Side-chain replacements in a minibinder against a Serratia phosphoribosyltransferase

A tyrosine on a beta strand marks the site on this target, a phosphoribosyltransferase family protein from Serratia. Hydrophobic residues surround it, and a pair of aspartates follows just along the chain. The binder is a 71-residue miniprotein. Every structure and binding outcome here is a computed prediction, with no measurement behind it.

Target sequence: MKLGAFLMPAHPRYRSCLFLNGVEPGDNVYIVDDLISTGGALVGLISAVRKAGAEVSGILCVVEKRNYGGARRVFEATGISVQSLIEVDVSGEHSVVVGVNY

Starting binder: MKKFRLSEKEIELFVPAIYEILKQAYIGFTREEVKELLLKALSEESENSKFIFKIKDNTYLIIRFSDEEEN

A model of the two together, with the target as the first chain:
């Protein structure tokens, strides 16, 4: 049996409010984040997903502030590798693209 | 109250990010379908910037839009 490739609730706002209530033990969760810096928020989100009994099966960030070390922190705390499309090093007000991975 | 808006360049980068993660989940969305999903989510006035989609049985995608750096 093949499900459609995408299912979407009628109310996107409502979906955000129901995250932990909708996720069941054994579910797989993928995460797309716009930015990772220190990684603290992502560690917290992974912990919440795991507390609901689900697995985090993949994480991709659009931008990674590489010199802030967030990807390493996430890996050390959770065992999950963060993928990033664009890696930047931030020094003061200056940002330098140091990786492009798409 | 607060809207999370992405620049055109940010939108252009989110589409391949979502596309790639869906491909890893064996979900066959086209890039155009991904763009439609993202634009729909961005058109909502939401208080905090997390969207959760059920993309197949037992599988969810969380899309987050952070508005501050982690410290």
């Amino acid at each position: 049996m093949k499900l459609g490739a995408f299912l979407m609730p009628a109310h996107p706002r409502y979906r955000s409010c129901l995250f932990l209530n909708g996720v069941e033990p054994g579910d797989n969760v993928y995460i797309v984040d716009d930015l990772i810096s220190t990684g603290g928020a992502l560690v917290g989100l992974i912990s919440a997903v795991r507390k609901a009994g689900a697995e985090v099966s993949g994480i991709l960030c659009v931008v990674e502030k590489r010199n802030y070390g967030g990807a390493r922190r996430v890996f050390e705390a959770t065992g999950i590798s963060v993928q990033s499309l664009i890696e930047v090093d931030v020094s003061g007000e200056h940002s330098v693209v140091v990786g492009v991975n798409y | 109250m607060k809207k999370f808006r992405l620049s055109e360049k940010e939108i252009e980068l989110f589409v391949p990010a979502i596309y790639e993660i869906l491909k890893q989940a064996y979900i066959g969305f086209t890039r155009e379908e991904v763009k439609e999903l993202l634009l729909k989510a961005l058109s909502e006035e939401s208080e905090n910037s997390k969207f959760i989609f059920k993309i197949k049985d037992n599988t969810y995608l969380i899309i987050r839009f952070s508005d501050e750096e982690e410290n």

In the starting model, the binder's second strand pairs with the target backbone at N28, Y30, V32 and D34. Its first helix lies over target Y30, V32, L60, V62 and L85. Replacements are always in the binder, and each design is built on and compared with the incumbent, the best design so far.

With I21->M, predicted binding is sharply reduced. The helix isoleucine rests against target Y30, V32 and G58. Methionine keeps Y30 but trades the others for target L60, and the binder moves, losing the hydrogen bond from its Q24 to target Q83. A compact, branched side chain may seat the helix better.

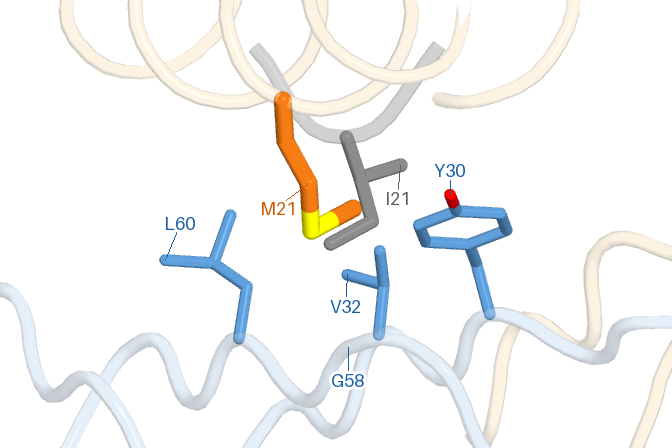
I21->M near target Y30, V32, G58 and L60, with the old binder overlaid on the new pose, the old side chain gray, the new one orange and target residues blue. Only one of the repeated predictions is pictured each time, with dashes for its possible hydrogen bonds; the discussion ignores those that don't recur across predictions.

T59->N scores below the incumbent. This second-strand position still touches target Y30 and gains a hydrogen bond to target N28, while the binder repositions. Threonine's preference for strands may be worth more than the added bond.

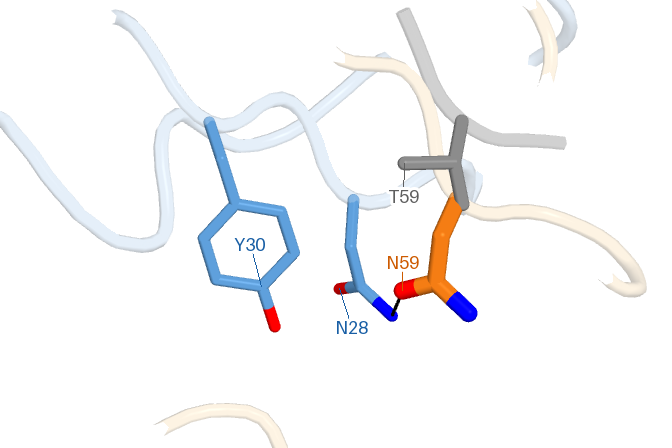
T59->N beside target N28 and Y30.

A17->I/F29->I/Y60->L underperforms badly in silico, and no reliable bound arrangement emerges. In the incumbent, binder A17 meets target L85, loop residue F29 has no stable partner, and Y60 lies against target V23 and D27 while hydrogen bonding to the G22 backbone. The blame cannot be divided.

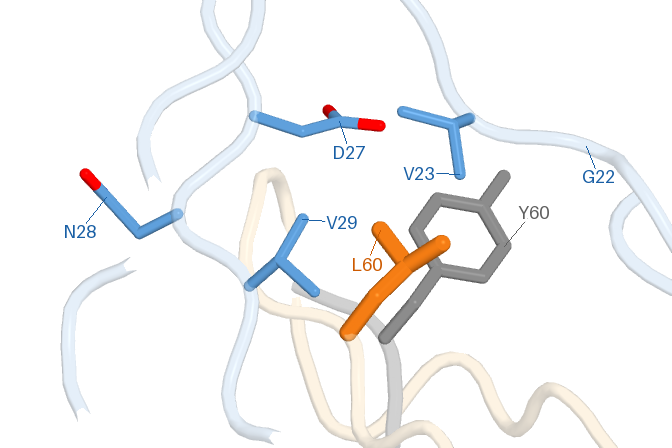
Y60->L with target G22, V23, D27, N28 and V29.

The modelled interface deteriorates severely with T59->D/L61->F/E69->Y. Binder T59 and L61 both touch target Y30, and E69 forms a salt bridge with target K65. The variant cannot be placed with confidence, so charge and bulk beside Y30 are only suspects.

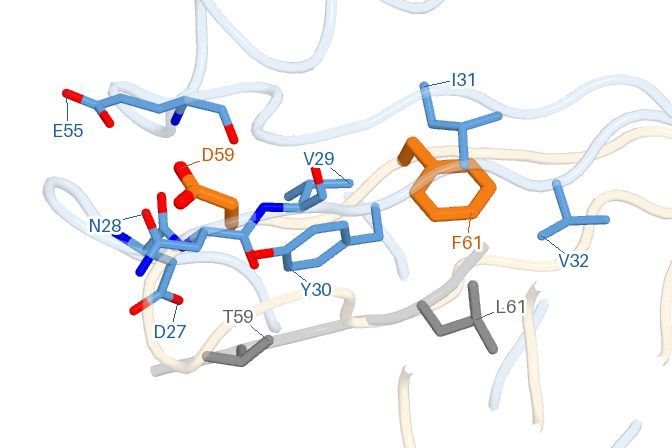
L61->F and T59->D laid onto the earlier pose, near target N28, Y30 and V32.

K50->L is predicted to bind better and becomes the incumbent. Lysine on the first strand only grazes target L45, whereas leucine settles against it, plausibly because a nonpolar side chain suits that surface. The binder also adjusts, bringing its R64 to target A41 and its tail to target L35 and S37.

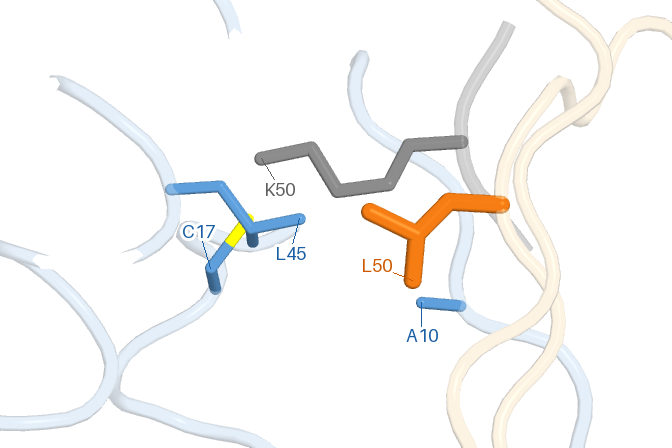
K50->L with target A10, C17 and L45.

Y60->K reduces predicted binding. Lysine preserves the strand pairing and the bond to target G22, and adds salt bridges to target E24 and D27. However, contact with target V23 goes, as do the tail's contacts with target L35 and S37. In this background the new charge pairs apparently fail to cover the losses.

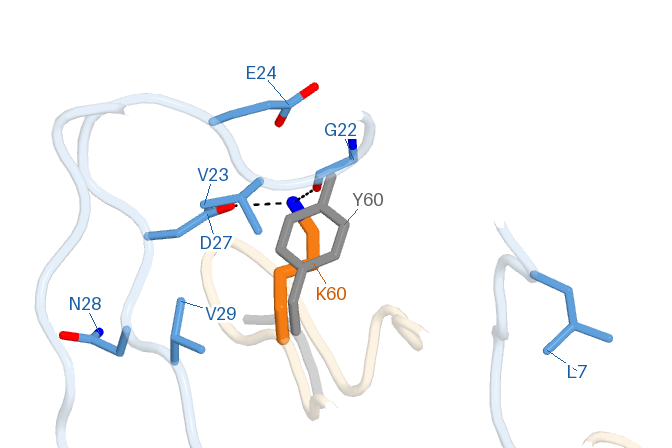
Y60->K among target G22, V23, E24 and D27.

A25->F/E33->F/F51->L scores far below the incumbent. Binder F25 touches target Y30 as alanine did, F33 on the second helix finds target M1 and L3, and position 51 remains without a steady partner. The binder is displaced, and its L13 leaves target V62, I86 and Y102, which may outweigh the new contacts.

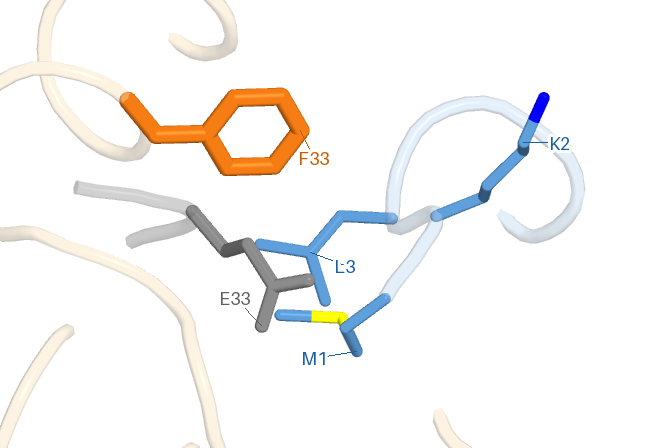
E33->F near target M1, K2 and L3.

For F29->D, predicted binding is greatly reduced. Neither side chain at this loop position holds a steady target contact, yet the binder moves, its L13 losing target V62 and I86 and its F14 losing target V32. Local contacts do not explain this; phenylalanine may support the binder's own fold.

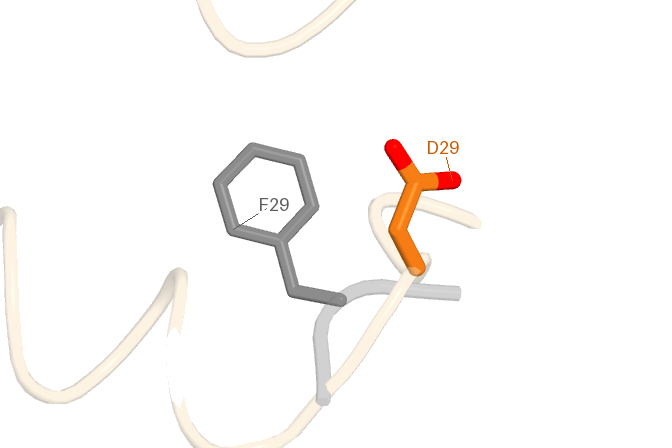
F29->D with the old binder overlaid on the new pose and no target residue close enough to draw.

F14->L underperforms in silico. The helix phenylalanine spans target V32, D33, D34 and V62, but leucine reaches only V62 and the binder sits differently. The broad ring seems needed to bridge this patch.

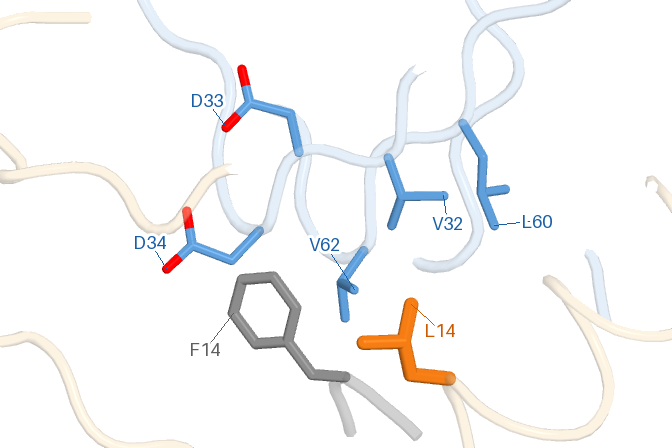
F14->L with target V32, D33, D34, L60 and V62.

L13->Y/I21->M/E36->Y is predicted to bind much worse. Binder Y13 hydrogen bonds to target Y102 but gives up V62 and I86. Binder M21 touches only target L60, abandoning the patch around Y30 and V32, and position 36 has no steady contact before or after. The helix's altered seating is a plausible cause, though no replacement is isolated.

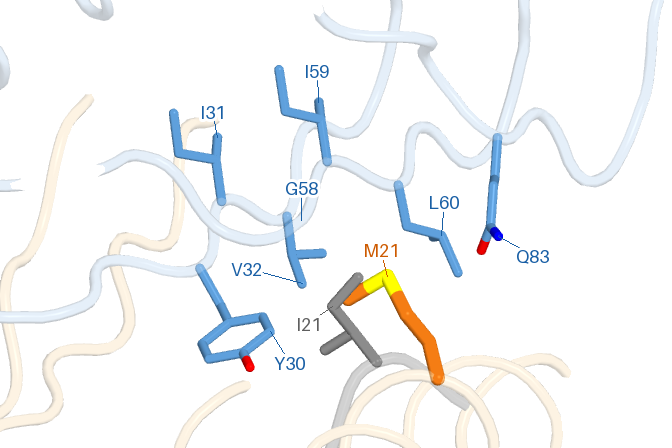
I21->M near target Y30, V32, G58, I59 and L60.

The modelled interface improves with P16->I/S49->K/N71->S, and all three are carried forward. Where proline only brushed target L85, isoleucine lies against both L85 and Y102, and it restores a backbone NH to the helix. Loop position 49 still has no steady partner, and the terminal residue moves its backbone bonding from target S37 and T38 to G39. Isoleucine offers an appealing explanation, but the credit is shared.

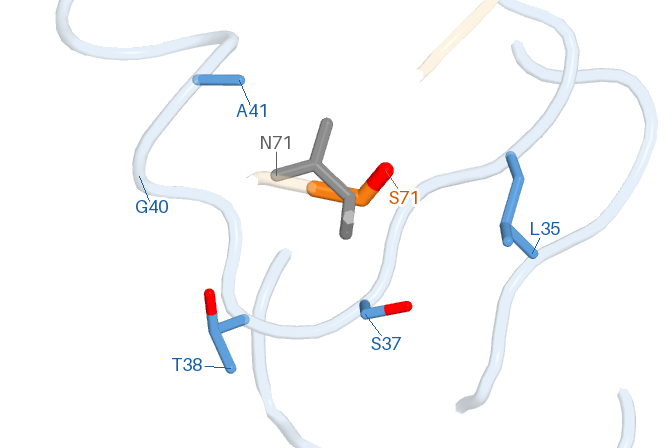
N71->S near target L35, S37, T38, G40 and A41.

F4->V/Y60->K/E70->D outperforms the incumbent in silico and takes its place. Binder K60 again exchanges contact with target V23 for salt bridges to E24 and D27. Position 4 has no steady contact either way, position 70 loses its backbone bond to target A41, and binder L50 now also reaches target L20. Since Y60->K alone scored lower earlier, its value may depend on the surrounding sequence, or the other replacements may supply the gain.

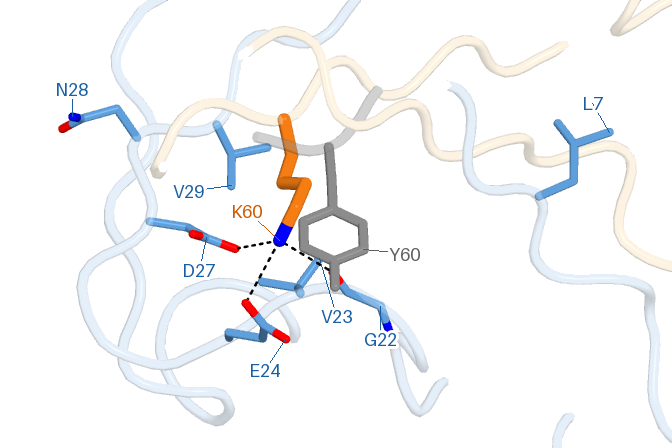
Y60->K beside target L7, V23, E24 and D27.

F14->M/I21->M/T59->N scores below this new incumbent. Binder M14 keeps target D34 and V62 but loses V32, as leucine did. Binder N59 again bonds to target N28. This time M21 retains all of isoleucine's partners, so lost contact at that position cannot account for every methionine result.

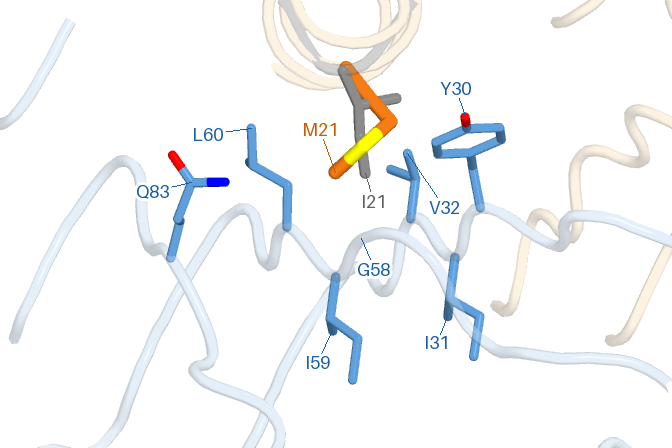
I21->M with target Y30, V32, G58, I59 and L60.

Predicted binding is reduced by I21->F/T59->Q/I62->M. Binder F21 extends to target Q83, and M62 on the second strand extends to target V49, but Q59 scarcely reaches target Y30. As the binder resettles, its L13, F14 and I16 lose target Y102, V32 and L85, respectively. Extra reach may come at the expense of the helix's fit.

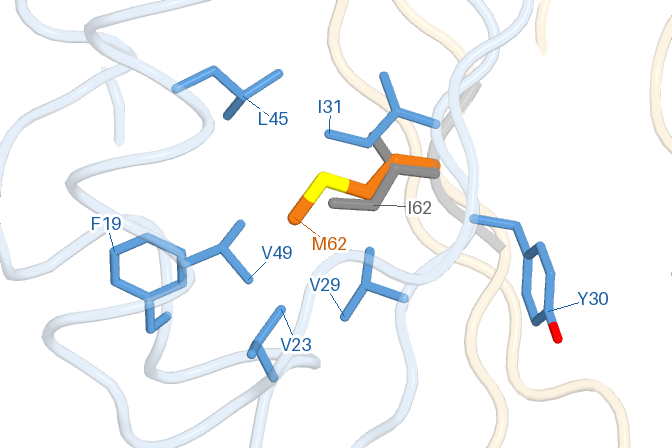
I62->M among target V29, I31, L45 and V49.

With A25->P/F53->H/I62->V, the modelled interface deteriorates. The shorter binder V62 keeps target V29 and I31 but falls short of L45. Position 53 loses its faint contact with target A5, F6 and L7. Binder P25 still touches target Y30, though proline may strain the helix. Any of these could contribute.

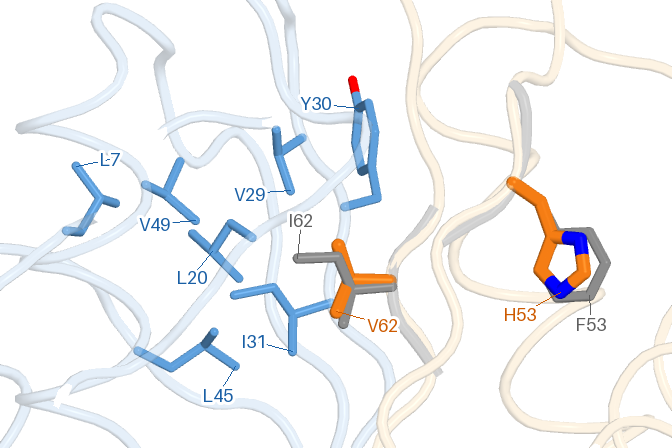
I62->V and F53->H near target L7, L20, V29, I31 and L45.

A25->I/K60->G/R64->Y is predicted to bind far worse. Strand pairing survives, but glycine removes the salt bridges to target E24 and D27, and tyrosine gives up the one to target D33 while gaining A41 and L45. Binder I25 stays on target Y30, yet I21 loses target V32, G58 and I59. Both charge pairing and helix fit may be responsible.

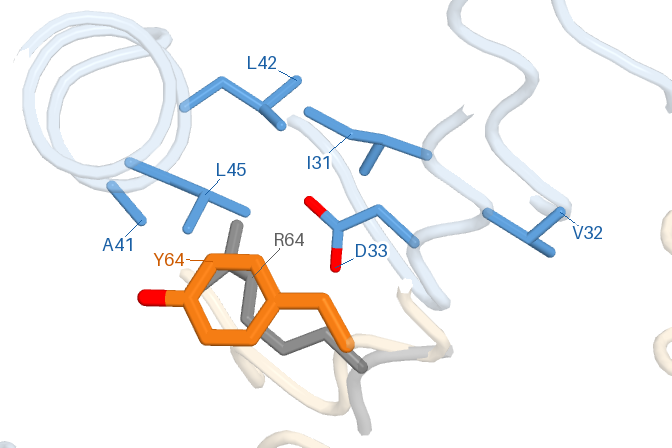
R64->Y with target D33, A41, L42 and L45.

L13->M/L50->I/F53->L leaves predicted binding essentially unchanged, and the incumbent stays. Binder M13 keeps leucine's partners and adds target L85. With the binder repositioned, I50 swaps target L20 and L45 for L3, and L53 meets target F19. These hydrophobic exchanges may be individually neutral or may offset one another.

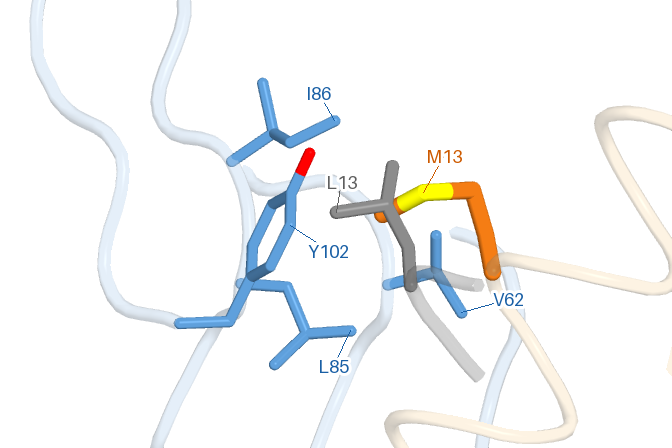
L13->M with target V62, L85, I86 and Y102.

The best design overall carries F4->V/P16->I/S49->K/K50->L/Y60->K/E70->D/N71->S. It is predicted to bind far better than the starting binder, and its interface is modelled with confidence.

Final binder: MKKVRLSEKEIELFVIAIYEILKQAYIGFTREEVKELLLKALSEESENKLFIFKIKDNTKLIIRFSDEEDS

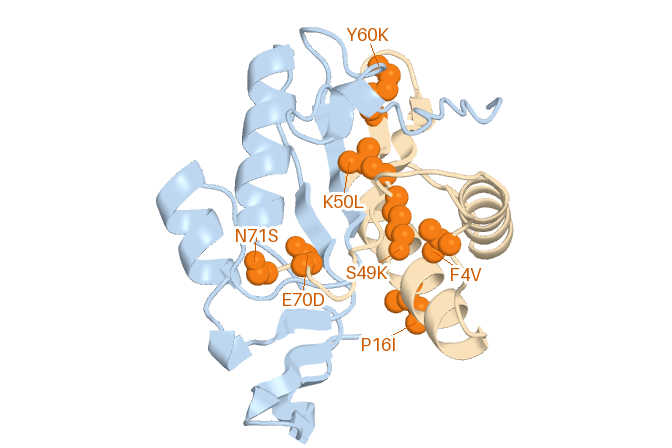
The final complex, with the target pale blue, the binder pale orange and side chains that differ from the start as orange spheres.

The predictions favor a binder that pairs a strand with the target backbone from N28 to D34 and seats a hydrophobic helix alongside. On that strand they favor T59 and L61 against target Y30, I62 reaching target L45, and R64 facing target D33. Lysine at binder position 60 complements target E24 and D27, but it is favored only in combination.

On the helix, they favor aromatic F14 across target V32 and V62, branched I21 against target Y30 and V32, and a small residue at 25, although that position was never changed alone. Aliphatic side chains at binder 13 and 16 cover target V62, L85, I86 and Y102. Leucine at binder 50, against target L45, is the one gain isolated by a single replacement.

The predictions disfavor a smaller side chain at binder 14, methionine at 21, asparagine at 59 and aspartate at 29, whose phenylalanine touches target M1 and L3 in the final model. Added hydrogen bonds or bulk are best avoided when they cost the helix its hydrophobic contacts.